Interviewer: Which surface of the target does this nanobody cover?

Designer: A mostly helical face of a DUF1858 domain-containing protein, together with its C-terminal tail. All structures and outcomes here are computed predictions, and none is measured.

Interviewer: The target sequence is: MKVTKDMGILDAVNAYPDSVNVFQAYGMHCFGCMAARFESIEAGAIAHGIDVDALIRSINDALDAVDLTKN

The starting nanobody is: QWQLVESGGGLVQAGGSLRLSCTASGFLSDDTKSAWYRQTAGNEREWVAFILLAGVTHYAKSVKGRFTISRDNAKNTVYLQMNSLKPEDTAVYYCATAPSGSSRRSYWHWGQGTPVTVSS

Computed backbone of the complex, before any changes:
């Protein structure tokens, strides 16, 4: 598992750019606002009414699928 | 063992369309992740598209806007609708699926592949 709920949103997106589409699919579009700069994934998901565990699982599933052929 | 069977490949002219199907012997659900990959001779497989939990989809840049992945859980089938096909889309296409939340390569199940040839 590469991304955890206590990780910063911006840190996760910078480390794993393939995660951006998953955040957006769940309705989290603001990556440049003040809150996103310091906000954990858990805090951001709660603020948007998103199931944190579903979001984290989807992010890591996306990264797993993309990386399957990259090693 | 879980088995996946791809179908729908073939020869098509550039600009044409194909729909690939991947039928699973096990149950597909929102708790599975599914993806399409493609491979040309002498090269590594490359990721094309995935469909995840809650129907979340994503596409490789080279196919975005032209390909659509979808899933029909009642039919245990994942689809890849390929439109505006180009000669560079020529490859053997593989579907793969794994339980959501898994991170081990051994949990991924692969189909046998379906060849797609796009002629100019």
């Amino acid at each position: 598992m590469k991304v955890t709920k206590d990780m910063g949103i911006l840190d996760a997106v910078n480390a794993y750019p393939d995660s951006v589409n998953v955040f957006q699919a769940y309705g989290m579009h603001c990556f440049g606002c003040m809150a996103a700069r310091f906000e954990s994934i858990e805090a951001g998901a709660i603020a948007h009414g998103i199931d944190v565990d579903a979001l984290i699982r989807s992010i890591n599933d996306a990264l797993d699928a993309v990386d399957l052929t990259k090693n | 063992q879980w088995q996946l069977v791809e179908s729908g490949g073939g020869l098509v002219q550039a600009g044409g369309s194909l729909r690939l199907s991947c039928t699973a012997s096990g149950f597909l659900s929102d708790d599975t992740k599914s993806a399409w990959y493609r491979q040309t001779a002498g090269n590594e497989r490359e990721w094309v598209a995935f469909i995840l939990l809650a129907g979340v989809t994503h596409y490789a840049k080279s196919v975005k806007g032209r390909f659509t992945i979808s899933r029909d859980n009642a039919k245990n089938t994942v689809y890849l609708q390929m439109n505006s096909l180009k000669p560079e889309d020529t490859a053997v296409y593989y579907c793969a699926t794994a339980p959501s939340g898994s991170s081990r390569r051994s949990y991924w199940h692969w189909g046998q592949g379906t060849p797609v040839t796009v002629s100019s």

Numbering is sequential along each chain, with no antibody scheme. How does binding shift with the binder mutations Leu53 to Phe and Gly101 to Asn?

Designer: Sharply downward, in the prediction. Leu53 in CDR2 lies against target Ala54 and Arg57, while the backbone of Gly101 in CDR3 hydrogen-bonds to target Asp61. The variant has no reliable placement, and this step cannot separate the two mutations.

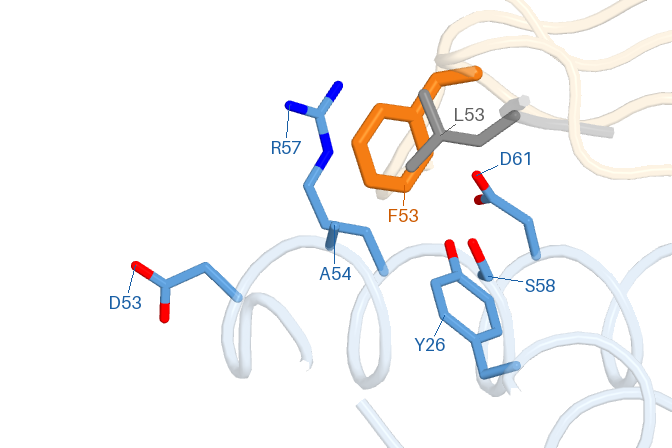
Leu53 to Phe near target Ala54 and Arg57, with the old side chain gray, the new one orange and target residues blue. Throughout, dashed lines are the polar contacts of just the one model drawn; the text goes by what most predictions agree on, which may be fewer bonds.

Interviewer: I need something at least as good as the running best. Does Leu53 to Asp with Arg105 to Ile clear that bar?

Designer: No, it is predicted to fall far short. Arg105 in CDR3 rests on target Leu68 and hydrogen-bonds to its backbone. An isoleucine side chain cannot make that bond, and aspartate puts charge at a packing position. Either could matter, but the resulting complex is too uncertain to tell.

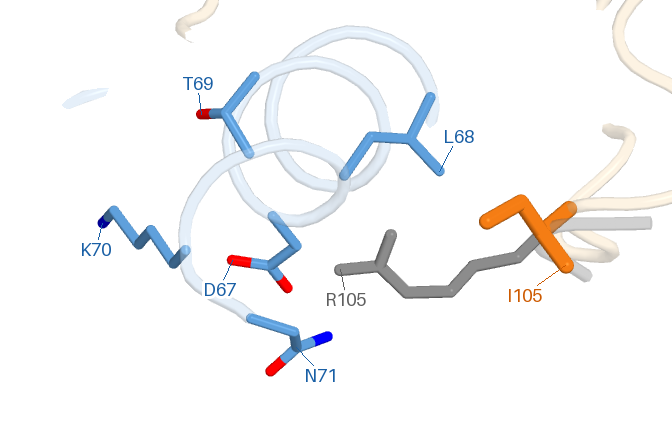
Arg105 to Ile near target Leu68.

Interviewer: Should I prioritize Ser103 to Arg?

Designer: No, predicted binding falls steeply. This CDR3 serine only grazes target Asp64, so its contacts don't explain why the variant lacks a dependable fit.

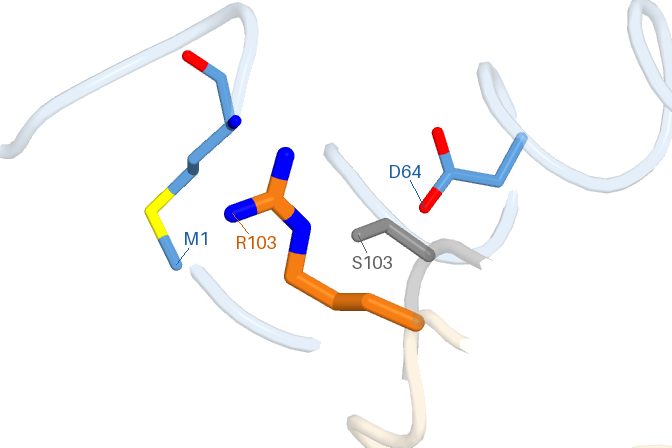
Ser103 to Arg near target Met1 and Asp64.

Interviewer: How does binding shift if Tyr59 to Gln accompanies Ser103 to Arg?

Designer: Predicted binding shifts upward, and the pair becomes the running best. Arg103 meets target Asn60 and forms a salt bridge with target Asp64, which loses its hydrogen bond to binder Trp108. Position 59 in CDR2 makes no steady contact before or after, so the contacts don't reveal why the pair succeeds where arginine alone fails.

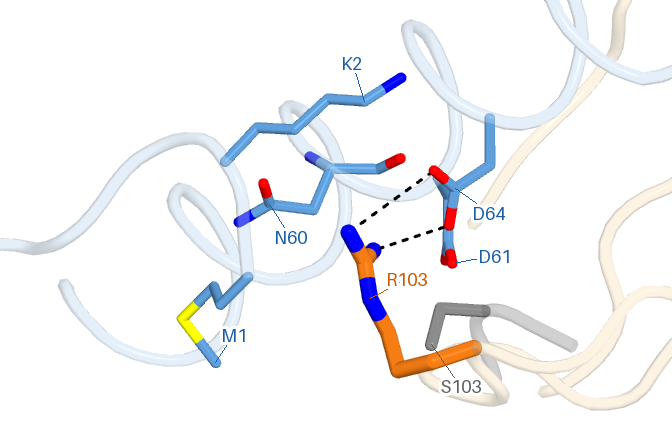
Ser103 to Arg near target Asn60 and Asp64.

Interviewer: Does Leu52 to Ser at least match that?

Designer: No, it is expected to fall far below. Leu52 in CDR2 covers target Ser58, Asp61 and Ala62, whereas serine holds no lasting contact, and neighbouring packing rearranges. Serine is probably too short to reach the helix.

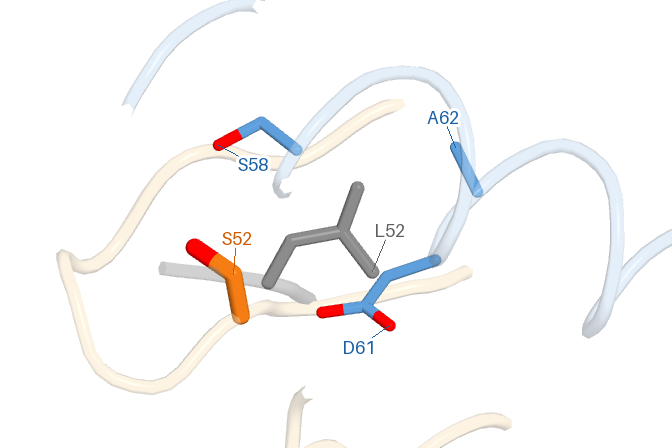
Leu52 to Ser near target Ser58, Asp61 and Ala62.

Interviewer: Does Phe50 to Leu deserve priority?

Designer: No, modelled binding falls. The CDR2 ring spans target Ala62, Ala65 and Val66, while leucine reaches only Ala62. This nonpolar patch seems to need the broader side chain.

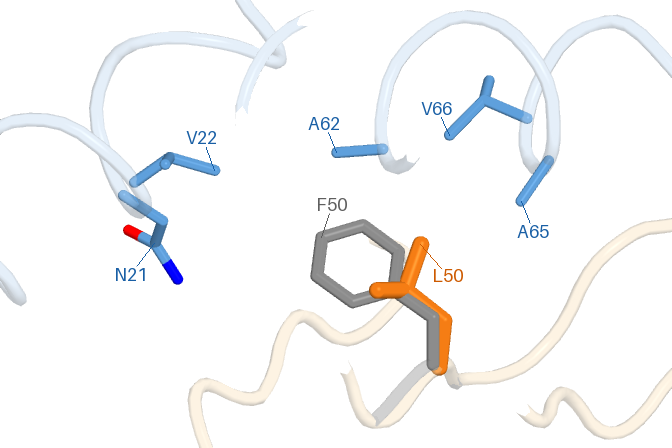
Phe50 to Leu near target Ala62, Ala65 and Val66.

Interviewer: Which way, if any, does Gly101 to Ser move binding?

Designer: Far downward, as computed. Glycine's backbone bonds to target Asp61, and the serine variant cannot be placed with confidence. Both variants replacing this glycine fare badly, suggesting that the loop needs its flexibility or small size.

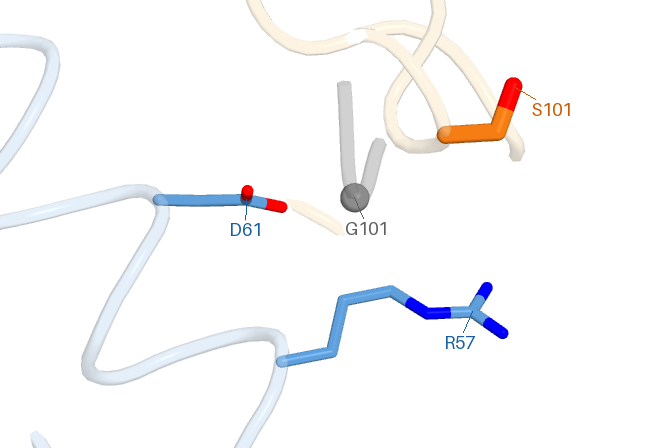
Gly101 to Ser near target Arg57 and Asp61.

Interviewer: Does Arg105 to Leu clear the bar?

Designer: No, it is predicted to miss widely. In the running best, Arg105 hydrogen-bonds to the backbones of target Asp67, Leu68 and Lys70. Leucine gives no trustworthy complex. Like isoleucine, it lacks side-chain donors, which may be needed to hold the tail.

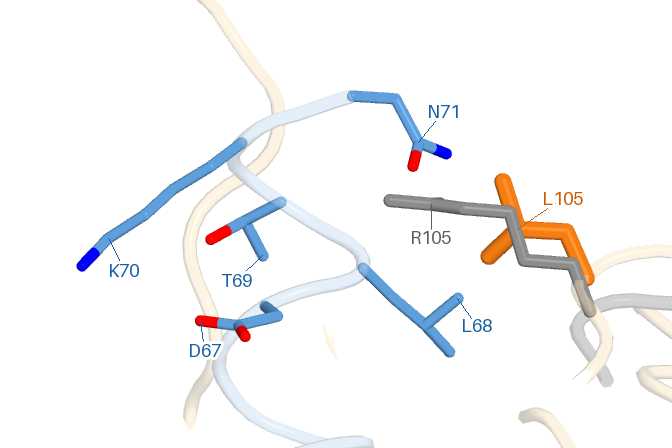
Arg105 to Leu near target Asp67, Leu68 and Lys70.

Interviewer: Should I prioritize Arg103 to Tyr?

Designer: Yes, predicted binding rises, making this the running best. Tyrosine gives up the salt bridge but lies across target Met1, Asn60, Asp61 and Asp64. Binder Trp108 regains its hydrogen bond to target Asp64, and binder Ser100 gains one to target Arg57. Together these plausibly outweigh the lost charge pair.

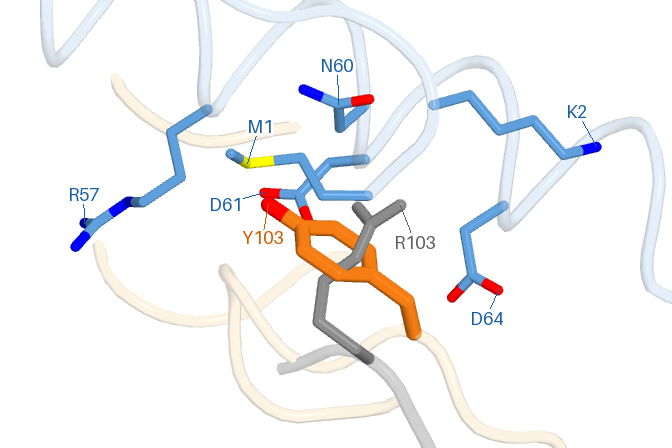
Arg103 to Tyr near target Met1, Asn60, Asp61 and Asp64.

Interviewer: How does binding respond to Trp108 to Phe?

Designer: It is predicted to drop sharply. This CDR3 tryptophan presses against target Asp64, Ala65 and Leu68 and hydrogen-bonds to that aspartate. Phenylalanine is smaller and lacks the ring NH, which may be why no convincing arrangement emerges.

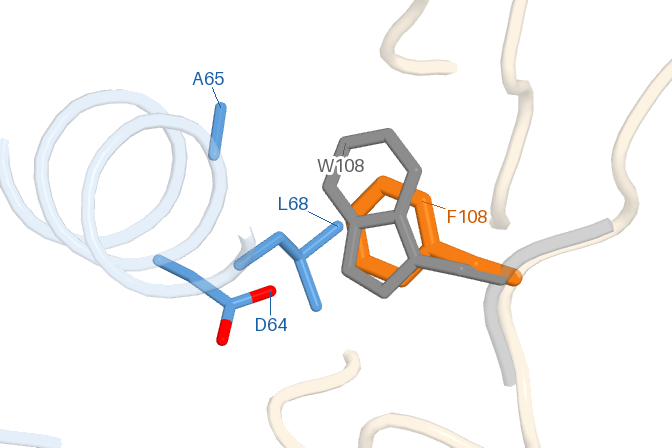
Trp108 to Phe near target Asp64, Ala65 and Leu68.

Interviewer: Is His58 to Leu at least as good as the running best?

Designer: Yes, it is a predicted near match, though histidine stays. In CDR2, leucine keeps histidine's contact with target Asn21 and adds target Val22. Elsewhere, contacts are both gained and lost, perhaps cancelling out.

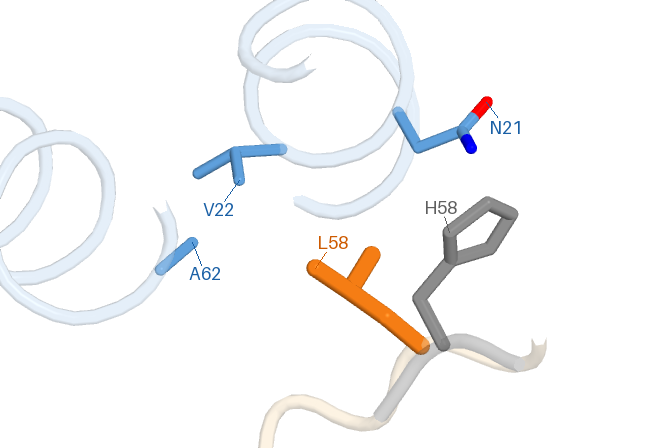
His58 to Leu near target Asn21 and Val22.

Interviewer: Would you prioritize Ala35 to Trp with Phe50 to Leu?

Designer: No, computed binding falls heavily. Ala35 in CDR1 just brushes target Ala65. Tryptophan leans on it and hydrogen-bonds to target Thr69, but binder framework residues Tyr37 and Arg45 lose their bonds to those same two residues. Leu50 again reaches only target Ala62. Crowding may add to leucine's cost, although Trp35 is not seen alone.

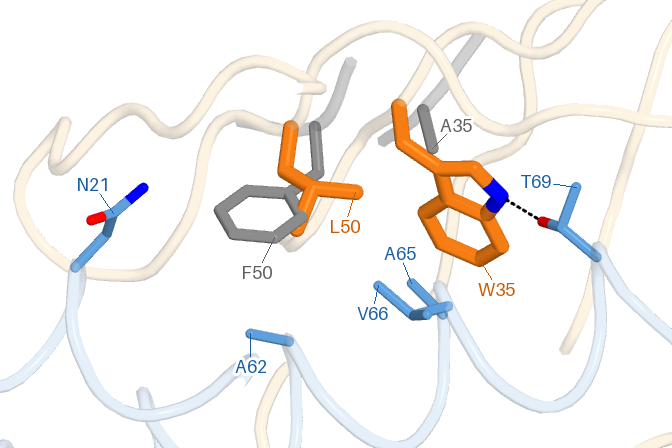
Ala35 to Trp and Phe50 to Leu near target Ala62, Ala65 and Thr69.

Interviewer: How does binding shift with Leu52 to Asn?

Designer: Upward in the prediction, so it joins the running best. Asparagine trades leucine's packing for a hydrogen bond to target Ser58, and binder His58 gains one to target Asp18, though binder Leu53 loses contacts. Being longer than serine, asparagine may bring its polar group within reach of the helix.

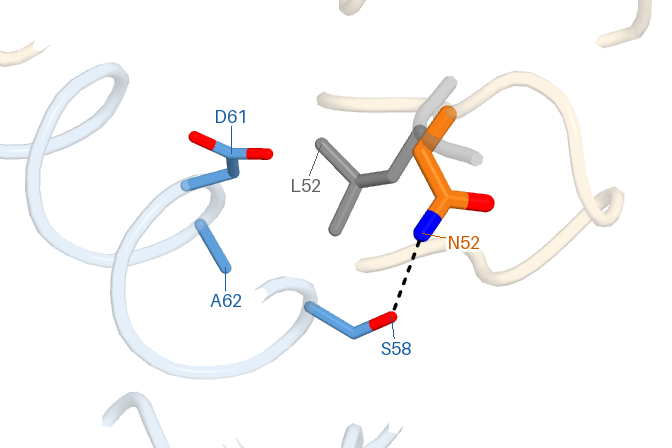
Leu52 to Asn near target Ser58, Asp61 and Ala62.

Interviewer: Does Ser102 to Val meet that standard?

Designer: Yes, predicted binding is about level, but the mutation isn't carried forward. Either CDR3 residue only skims target Asp61 and Asp64, so little seems to depend on it.

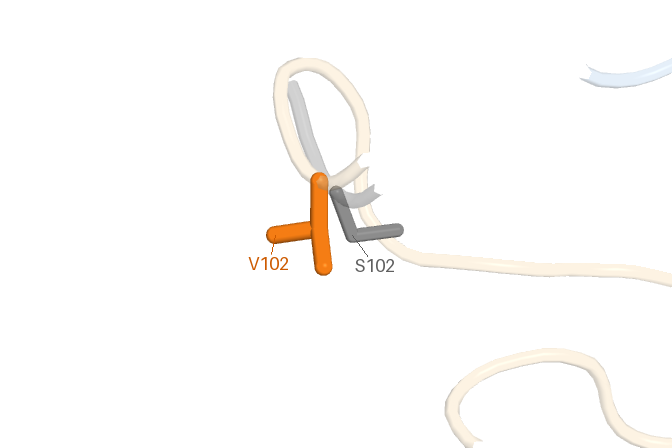
Ser102 to Val, with no target residue close enough to draw.

Interviewer: Should Tyr103 to Leu take priority?

Designer: There's no particular reason; expected binding is about unchanged, and tyrosine stays. Leucine still covers target Met1, Asn60 and Asp64, while target Asp61 loses both that packing and its bond to binder Ser100. An aromatic ring appears optional here.

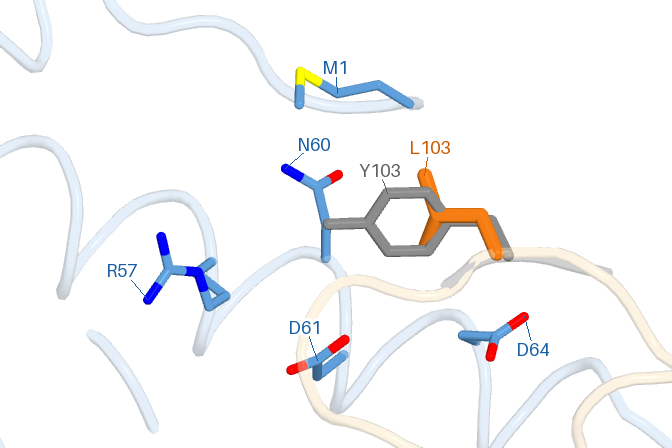
Tyr103 to Leu near target Met1, Asn60 and Asp64.

Interviewer: Does binding shift with Asp31 to Glu?

Designer: Modelled binding shifts downward. In the running best, this CDR1 aspartate hardly reaches target Arg57, whereas glutamate forms a salt bridge with it. The contacts don't explain the decline.

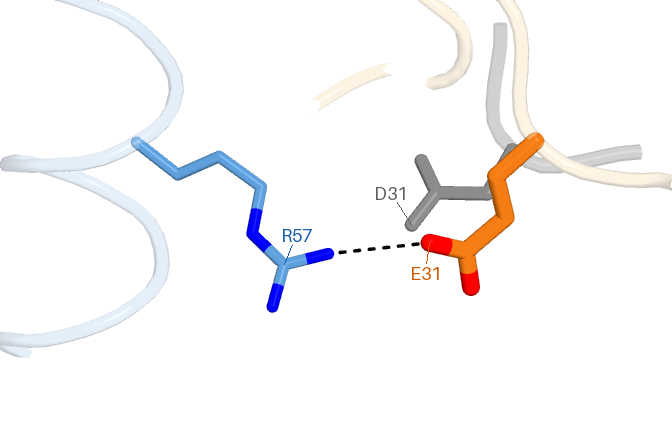
Asp31 to Glu near target Arg57.

Interviewer: Does Lys33 to Asn hold up against the running best?

Designer: No, it is predicted to fall far short. Lys33 in CDR1 forms salt bridges with target Asp61 and Asp64, while asparagine offers only a hydrogen bond to Asp61. Losing positive charge beside this acidic pair is the likely cost.

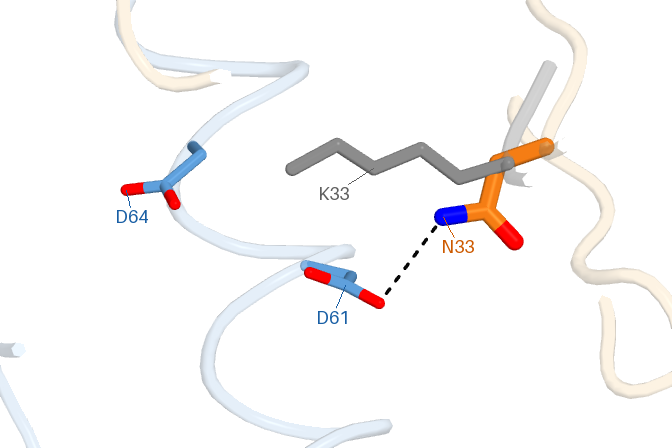
Lys33 to Asn near target Asp61 and Asp64.

Interviewer: Which design ranks highest overall?

Designer: The one carrying Leu52 to Asn, Tyr59 to Gln and Ser103 to Tyr. It is predicted to bind far better than the start, with a confidently modelled interface.

Its sequence is: QWQLVESGGGLVQAGGSLRLSCTASGFLSDDTKSAWYRQTAGNEREWVAFINLAGVTHQAKSVKGRFTISRDNAKNTVYLQMNSLKPEDTAVYYCATAPSGSYRRSYWHWGQGTPVTVSS

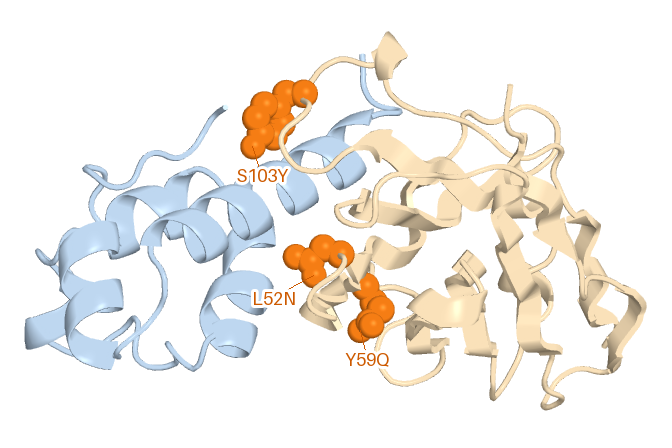
The final complex, with the target pale blue, the binder pale orange and side chains that differ from the start as orange spheres.

Interviewer: What does this target want from a binder?

Designer: Around target Asp61 and Asp64, the predictions favor a binder with positively charged Lys33, glycine at 101, the hydrogen-bonding ring of Trp108, and a bulky, uncharged tyrosine or leucine at 103. Along the same helix, they favor a broad aromatic at binder position 50 and a side chain that reaches the target at 52, preferably asparagine. Binder Arg105 holds the target's tail, alongside framework Tyr37, Arg45 and Trp110, which are not varied here. Binder position 58 tolerates leucine, and 102 tolerates valine.

The predictions argue against shrinking binder residues 33, 50 or 108, putting serine at 52, adding a side chain at 101, making 105 nonpolar, or pairing Trp35 with Leu50. They also disfavor glutamate at 31, despite its added salt bridge.